A tryptophan on a loop beside a run of β-strands is the landmark of this site on the cellulose biosynthesis protein BcsS from Alphaproteobacteria. The strands carry many serines and threonines, with charged residues scattered among them.

Target sequence, possibly a single domain: MHPAAAAAQTSGAVSIFSDDRLRGYTISDGRPVGILDLSYDDPSGFYGTVSGSAVASHDDGPRPLGLVLNGGYAKRLNSGVTIDAGVSHSDYSKYSDRSAARSYTEAYVGVSGKWLTGRFYASPDYLKGGTLYGELIATIPIADKLRLTGHGGFLVPLGRSHGAYSYRREVDWRIGVTRQFGPLSLEAAWTGVRPAQNLYRYGYHNHTALVLGLTYAL

Starting 69-residue minibinder: GSSNRIVSDDEMEAEADSQVKDAKEEYGLTDEQAEKLRKIMGEKLEKYPLNYFSLYTHGRKIIKKFIAS

Structure prediction before any mutation:
Amino acid sequence: MHPAAAAAQTSGAVSIFSDDRLRGYTISDGRPVGILDLSYDDPSGFYGTVSGSAVASHDDGPRPLGLVLNGGYAKRLNSGVTIDAGVSHSDYSKYSDRSAARSYTEAYVGVSGKWLTGRFYASPDYLKGGTLYGELIATIPIADKLRLTGHGGFLVPLGRSHGAYSYRREVDWRIGVTRQFGPLSLEAAWTGVRPAQNLYRYGYHNHTALVLGLTYAL
Amino acid sequence: GSSNRIVSDDEMEAEADSQVKDAKEEYGLTDEQAEKLRKIMGEKLEKYPLNYFSLYTHGRKIIKKFIAS
């Protein structure tokens, strides 16, 4: 029996971003997005998240863009390090203009320590075929309510075929500054990928971008 | 996405510090009350595998319970 003060918790946020970038690539066809995030955290270590988004499309006004479901389990070790493992499923509409990495599932393990967090992902279908992806994130609280975040990622396509495409290893980055105003935060970030590969059906987008965002915690 | 990752210890501590500072101003806490609140926040927040949105919300709930007591 849990004490009342240690019950499961839910939380959420609503965000807008000038461009939604995943591992350096736009997943919003270079267009502004709105995102709703919902989280569930249980004292046992179970957690889950749901993210839904809509895009200001080129021709059709606001349209549904994506849905990401995530569930996992975390444990804090005696060393103070937290480890977790989970599964994520992502599904994006045609308004993402993605020809690859549009609908996919990943399993992951993760670690969170004093100043560094990271995850390692494996997917049977991220690029229409198997992939491994690793990421590390470091956040530096520069001052009260002001954070600098660095993210680096590395993707390795596995196997011989990913549909009609041959994909290469790539690295991605995101460097951002966030300022907090109570429940509201403002982010500016620089992100990109190298080498950029063709993940788009029709559009052409630069392999780097400056992204601006606002997030309100519910 | 990486928005659902579990925060680092430094991220948790920085958020706790920031929320206690705001609560001290908002509710007129003494230095002693703020110090007590900070210890309570640290103890309670580390029990959950928090992402950034969960961290913020948990912190606010802890503060509200403290003020109400």

All structures and binding effects here are computed and still await experimental confirmation. Each step makes swaps in the incumbent, the best binder so far. Swapped residues are the binder's, and the partners they touch are the target's.

Step 1 is Ser2→Val + Ser8→Phe, in the binder's opening loop, where Ser2 grazes Ile137 and Ser8 rests against Trp115. Predicted affinity is lower. Val2 brushes Leu22, while Phe8 spreads across Trp115 to Thr117 and Ile137 to Thr139. The pose shifts and binder Arg5 loses Ile137 and Thr139, suggesting that the added bulk displaces useful contacts.

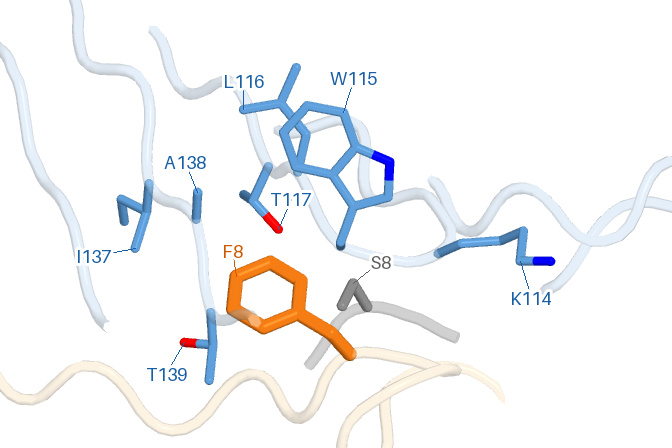
Ser8→Phe among target Trp115, Thr117, Ile137 and Thr139, with the old side chain gray, the new one orange and target residues blue. In every panel, a dashed line is a polar contact in that particular model; only those that persist from model to model count as bonds in the text.

Step 2, Ser18→Arg + Lys44→Val + Phe53→Tyr, changes all three helices. Ser18 hydrogen-bonds to Asp144 and Lys145, Lys44 skims Ala5, and Phe53 lies over Ala13, Asp37 and Thr215. The result is lower predicted affinity. Tyr53 keeps the same partners and Val44 meets Pro3, but Arg18 only brushes Asp144. The lost serine hydrogen bonds are a plausible cost.

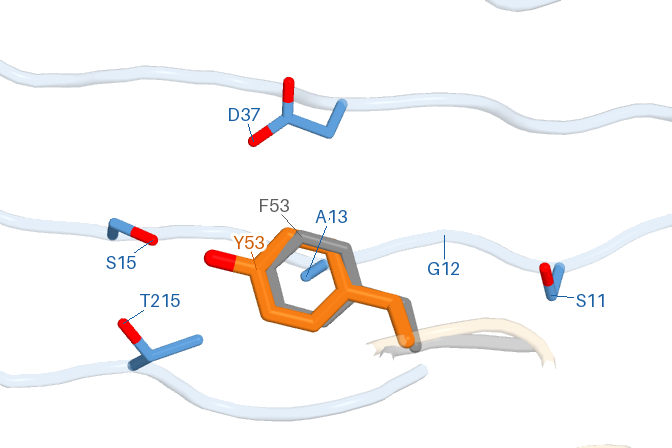
Phe53→Tyr beside target Ala13, Asp37 and Thr215.

Step 3 tries Ser2→His + Arg5→Glu. Ser2 grazes Ile137, while Arg5 lies along it and hydrogen-bonds to Thr117 and Thr139. Predicted affinity is far lower. His2 finds no stable partner, and Glu5 keeps Ile137 but sits near Glu135. Losing the threonine bonds probably hurts, perhaps compounded by repulsion between the acids.

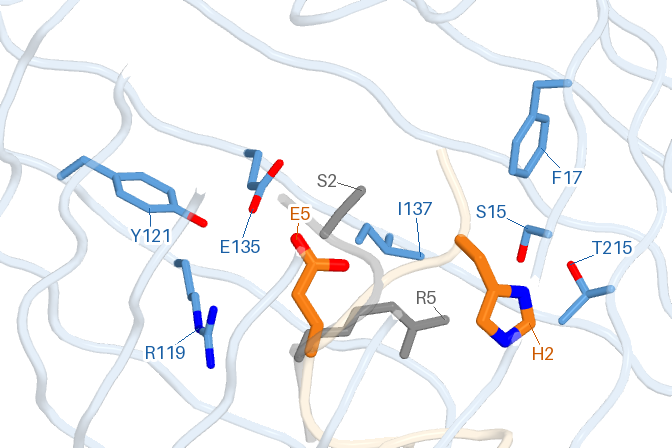
Arg5→Glu + Ser2→His with target Phe17, Glu135 and Ile137.

Step 4 combines Arg5→His + Ile6→Gln + Ser54→Ile. Next to threonine-bound Arg5, Ile6 contacts Thr82, Asp84 and Ser112; in helix 3, Ser54 hydrogen-bonds to Ser11 and Asp41. This gives much lower predicted affinity. His5 touches Thr117 and Ile137, Gln6 moves its backbone bond from Ser112 to Thr117, and Ile54 leans on Ser11 and Ser39. Positions 5 and 54 both lose hydrogen bonds, and either could matter.

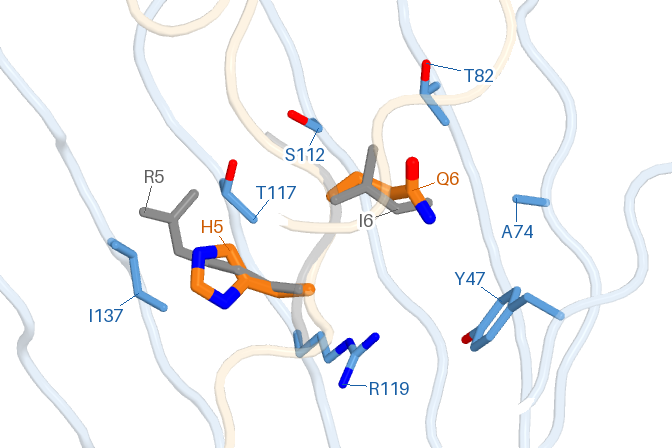
Ile6→Gln + Arg5→His with target Thr82, Ser112, Thr117 and Ile137.

Step 5 makes Tyr52→Glu + Tyr56→Gln in helix 3. Tyr52 lies against and hydrogen-bonds to Arg147, and Tyr56 covers Gly182, Pro183 and Ala217. Predicted affinity is higher, and both swaps enter the incumbent. Glu52 has no lasting contact and Gln56 keeps only Ala217, while binder Arg60 settles on Pro183 and binder Pro49 on Asp41. Smaller side chains may let the binder seat differently, but the contacts do not clearly explain the gain.

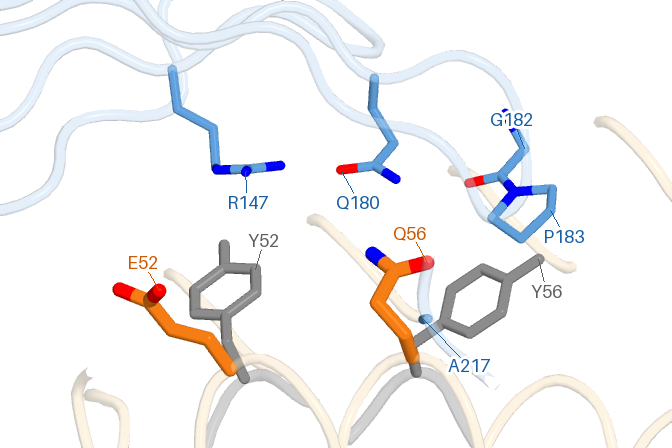
Tyr56→Gln + Tyr52→Glu near target Arg147, Pro183 and Ala217.

Step 6 is Arg5→Glu + Glu11→Phe. Both old residues hydrogen-bond to Thr139, Glu11 from helix 1, and Arg5 also touches Ile137. Against the new incumbent, predicted affinity is far lower. Phe11 rests on Thr139 and Arg147, and Glu5 again approaches Glu135. Stripping the target's Thr139 of both polar partners is a likely cause.

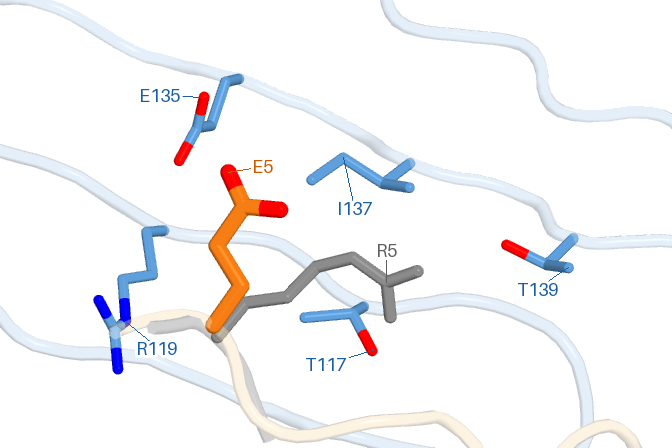
Arg5→Glu beside target Glu135, Ile137 and Thr139.

Step 7 tries Arg5→Glu + Arg60→Val + Lys61→Arg. Arg5 holds Ile137 and Thr139, while in helix 3 Arg60 touches Pro183 and Lys61 hydrogen-bonds to Gln9. Predicted affinity comes out much lower. The binder cannot be placed reliably, so contacts offer no explanation, though the glutamate is shared with steps 3 and 6.

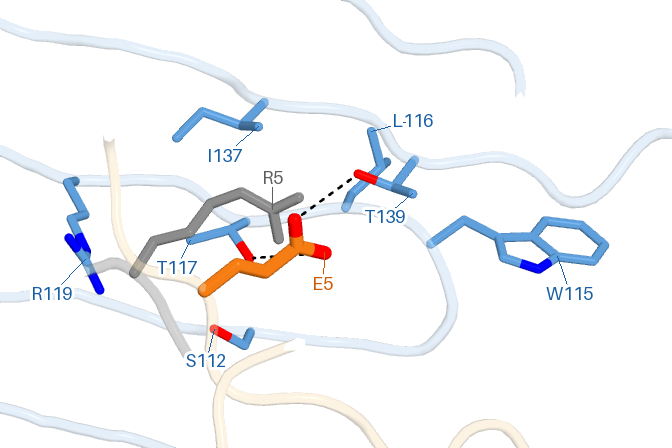
Arg5→Glu with target Thr117, Ile137 and Thr139.

Step 8 pairs Asp10→Glu + Thr57→Ala. In helix 1, Asp10 forms a salt bridge with Lys114 and touches Trp115; in helix 3, Thr57 meets Ser11 and bonds to the Leu218 backbone. Predicted affinity is essentially unchanged, and the incumbent stays. Glu10 keeps both neighbours and bonds to the Lys114 backbone without the salt bridge, while Ala57 makes only faint contact. That bridge and the threonine's bond appear dispensable, unless the swaps offset each other.

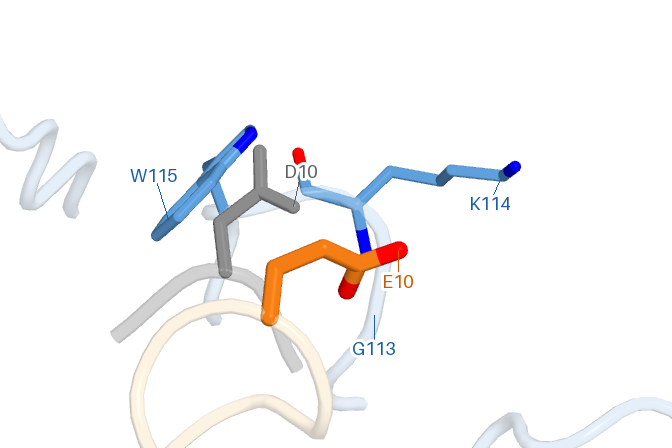
Asp10→Glu beside target Gly113, Lys114 and Trp115.

Step 9 is Arg5→Val + Lys47→Phe. Arg5 engages Ile137 and Thr139, and Lys47, in helix 2, skims Asp42 and Pro43. The pair has far lower predicted affinity. Phe47 reaches the target's His2, and Val5 touches Thr117 and Ile137 without a hydrogen bond. Valine is neutral, so the recurring problem may be the loss of arginine's reach and donor groups more than repulsion.

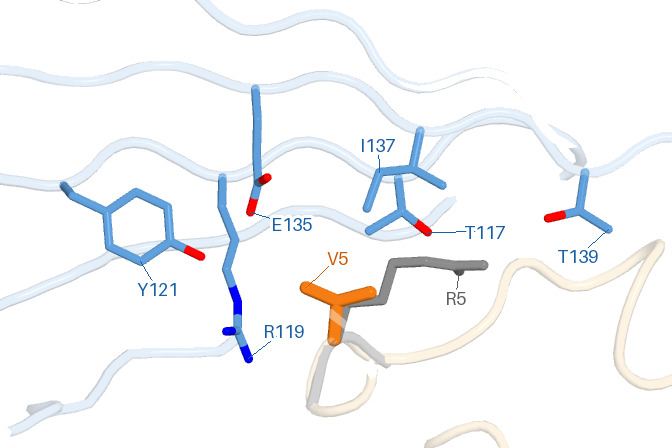
Arg5→Val among target Thr117, Ile137 and Thr139.

Step 10 combines Ser8→Thr + Asp9→Phe + Asn51→Ser. Ser8 touches Trp115, Asp9 starts helix 1 with a salt bridge to Arg76 and backbone bonds to Gly113 and Lys114, and loop residue Asn51 bonds to Ser39. Predicted affinity is lower. Thr8 gains a bond to the Lys114 backbone, but Phe9 gives up Arg76 for Ser79 and Ser51 hardly reaches Ser39. The polar losses probably outweigh the gain.

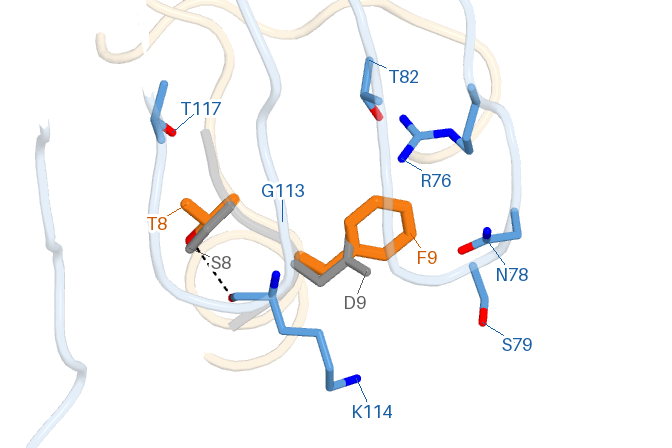
Ser8→Thr + Asp9→Phe with target Arg76, Ser79, Gly113 and Lys114.

Step 11 tries Ser2→His + Tyr48→Leu + Lys61→Arg. Ser2 now grazes Asp37 and Ser51. Tyr48, in the loop before helix 3, bonds to Ala7 and Gln9 and covers Asp41 and Pro43; Lys61 also bonds to Gln9. Together they give higher predicted affinity, and all three are carried forward. His2 bonds to Ser15 and nestles against Phe17 and Thr215, Leu48 keeps Asp41 and Pro43 while its backbone bonds to Arg76, and Arg61 bonds to the Thr10 backbone. Any of these new anchors could contribute.

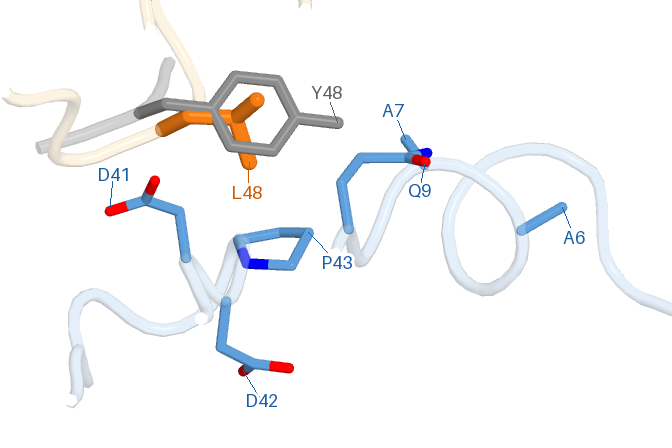
Tyr48→Leu near target Ala7, Gln9, Asp41 and Pro43.

Step 12 makes Ser3→Asn + Glu46→Arg + Leu50→Phe. Ser3 brushes Ile137, Glu46 in helix 2 brushes Arg76, and the Leu50 backbone bonds to Asp41. Predicted affinity is much lower. Asn3 has no steady partner, Arg46 faces the like-charged Arg76, and Phe50 loses the backbone bond. Repulsion and a disturbed loop may both count, and binder His2 also lets go of Ser15 and Phe17.

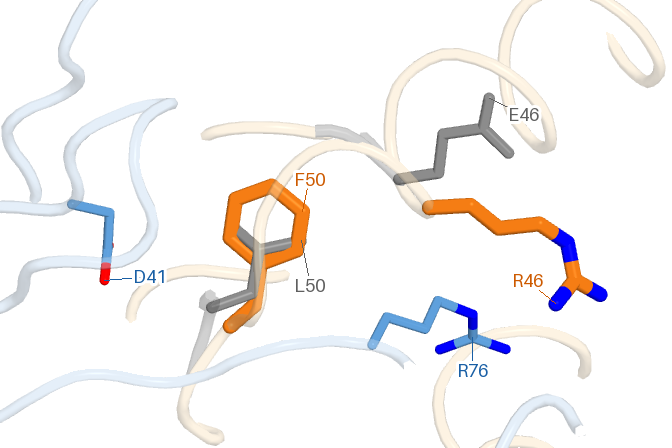
Leu50→Phe + Glu46→Arg beside target Asp41 and Arg76.

Step 13 is Glu52→Ala + Arg61→His. Glu52 only skims Thr139, and Arg61 bonds to the Thr10 backbone. Far lower predicted affinity follows. Neither new residue holds a contact, and binder Ile6 slips off Tyr47 and Ala74. Histidine is probably too short to bond as lysine and arginine do here, though its effect is not isolated.

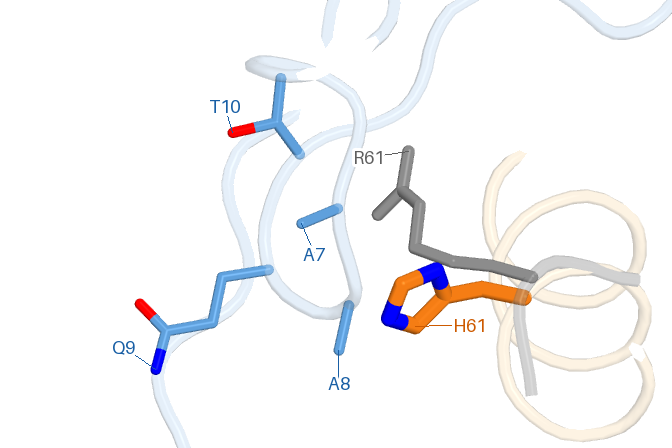
Arg61→His near target Gln9 and Thr10.

Step 14 changes helix 3 with Glu52→Gln + Phe53→Tyr + Gln56→Tyr. Glu52 skims Thr139, Phe53 covers Gly12, Ala13, Asp37 and Ser39, and Gln56 meets Gln180 and Ala217. Predicted affinity stays about level, so the incumbent remains. Gln52 is unengaged, Tyr53 lies on Ala13 and Thr215, and Tyr56 regains Gly182 and Pro183 as binder Arg60 leaves Pro183. This looks like an even exchange, and it cautions against crediting step 5 to the removal of Tyr56 alone.

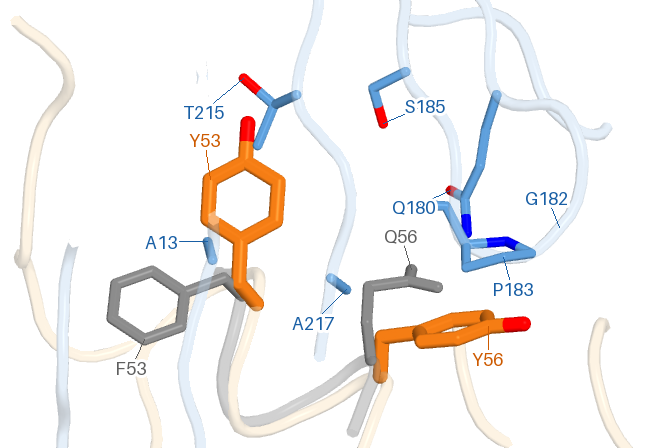
Phe53→Tyr + Gln56→Tyr with target Ala13, Pro183, Thr215 and Ala217.

Step 15 combines His2→Met + Arg5→Trp + Ser18→Asn. All three old residues make hydrogen bonds: His2 to Ser15, Arg5 to Thr117 and Thr139, and Ser18 to Asp144 and Lys145. Predicted affinity is far lower. Met2 moves to Arg174, Asn18 is left with glancing contacts, and Trp5 bonds to Glu135 amid Arg119, Ile137 and His151. Broad ring contact apparently cannot make up for the lost polar anchors.

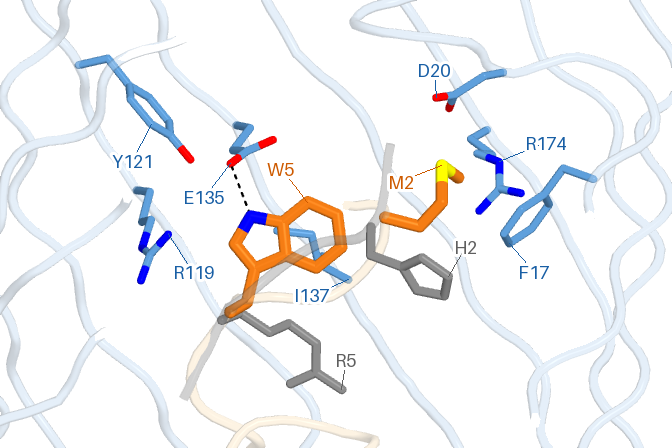
Arg5→Trp + His2→Met with target Phe17, Arg119, Glu135, Ile137 and Arg174.

Step 16 pairs Glu11→Met + Pro49→Val. Glu11 rests on Trp115, while loop residue Pro49 sits among Asp41, Gly45, Tyr47 and Ala74, its backbone bonded to Arg76. The design has lower predicted affinity. Met11 shifts to Thr139 and Arg147, and Val49 disengages. Proline's rigid ring probably helps shape the loop to this patch.

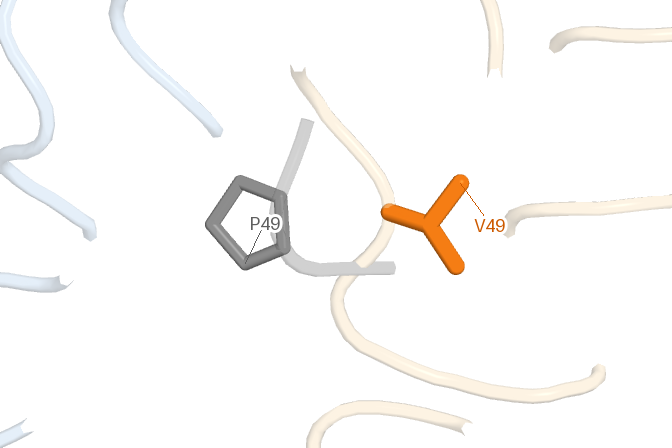
Pro49→Val with the old binder laid onto the new pose and no target residue close enough to draw.

Step 17 tries Glu46→Ala + Leu50→Lys + Gln56→His. Glu46 brushes Arg76, the Leu50 backbone bonds to Asp41, and Gln56 touches Gln180 and Ala217. Predicted affinity ends up much lower. Ala46 contacts Arg76 and His56 bonds to Gln180, but Lys50 loses the Asp41 bond. As in step 12, losing that bond or the acid near the target's Arg76 may be responsible.

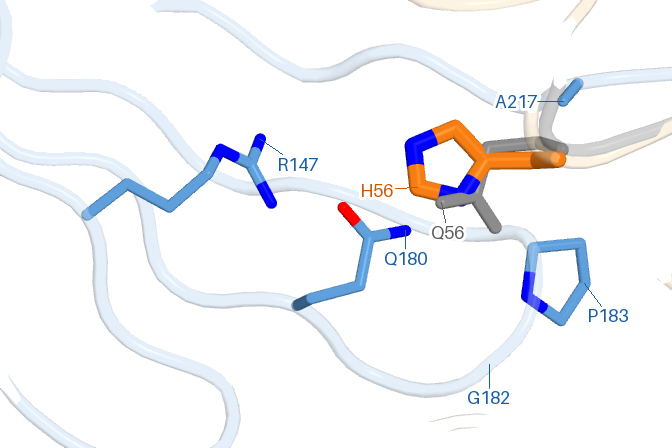
Gln56→His beside target Gln180, Pro183 and Ala217.

Step 18 is Ser3→Gln + Ser18→Met + Asp22→Leu. Ser3 grazes Ile137; in helix 1, Ser18 bonds to Asp144 and Lys145, and Asp22 forms a salt bridge with Lys145 while lying near Asp144. Predicted affinity is lower. Gln3 has no stable partner, and Met18 and Leu22 scarcely reach the target. Nonpolar side chains seem a poor match for this charged loop.

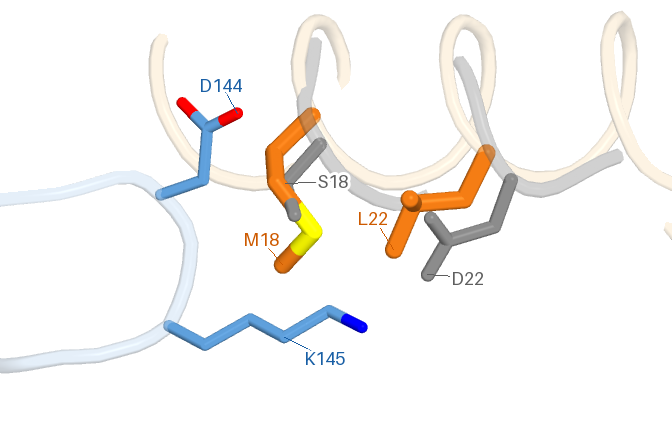
Ser18→Met + Asp22→Leu beside target Asp144 and Lys145.

The best design overall comes from step 11 and carries Ser2→His + Tyr48→Leu + Tyr52→Glu + Tyr56→Gln + Lys61→Arg. Its predicted affinity is higher than the starting design's, and its interface is modelled with confidence.

Final sequence: GHSNRIVSDDEMEAEADSQVKDAKEEYGLTDEQAEKLRKIMGEKLEKLPLNEFSLQTHGRRIIKKFIAS

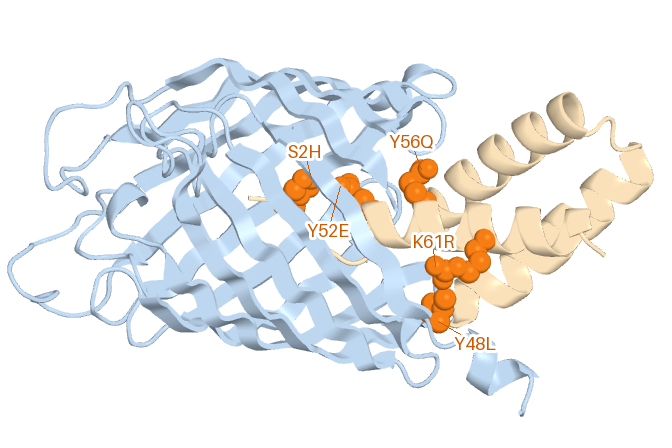
The final complex, with the target pale blue, the binder pale orange and side chains that differ from the start as orange spheres.

The predictions favor a binder that meets these polar strands with well-placed hydrogen bonds. The most consistent signal is binder Arg5, reaching target Thr117 and Thr139 alongside Ile137: every design replacing it has far lower predicted affinity, although it is never swapped alone. In helix 1, the predictions favor Asp9 facing target Arg76, and small polar Ser18 with acidic Asp22 facing the target's Asp144–Lys145 loop. They also favor a Leu48–Pro49–Leu50 binder loop whose backbone bonds to target Arg76 and Asp41, histidine at position 2 beside target Ser15 and Phe17, an aromatic ring at 53 over target Ala13, and a long basic side chain at 61. Binder positions 10, 56 and 57 appear to allow some variation.

The predictions argue against an acid near target Glu135, a base near target Arg76, a bulky ring at binder position 8, and trading the polar anchors for hydrophobic contact. Each of these preferences is inferred from swaps made in combination.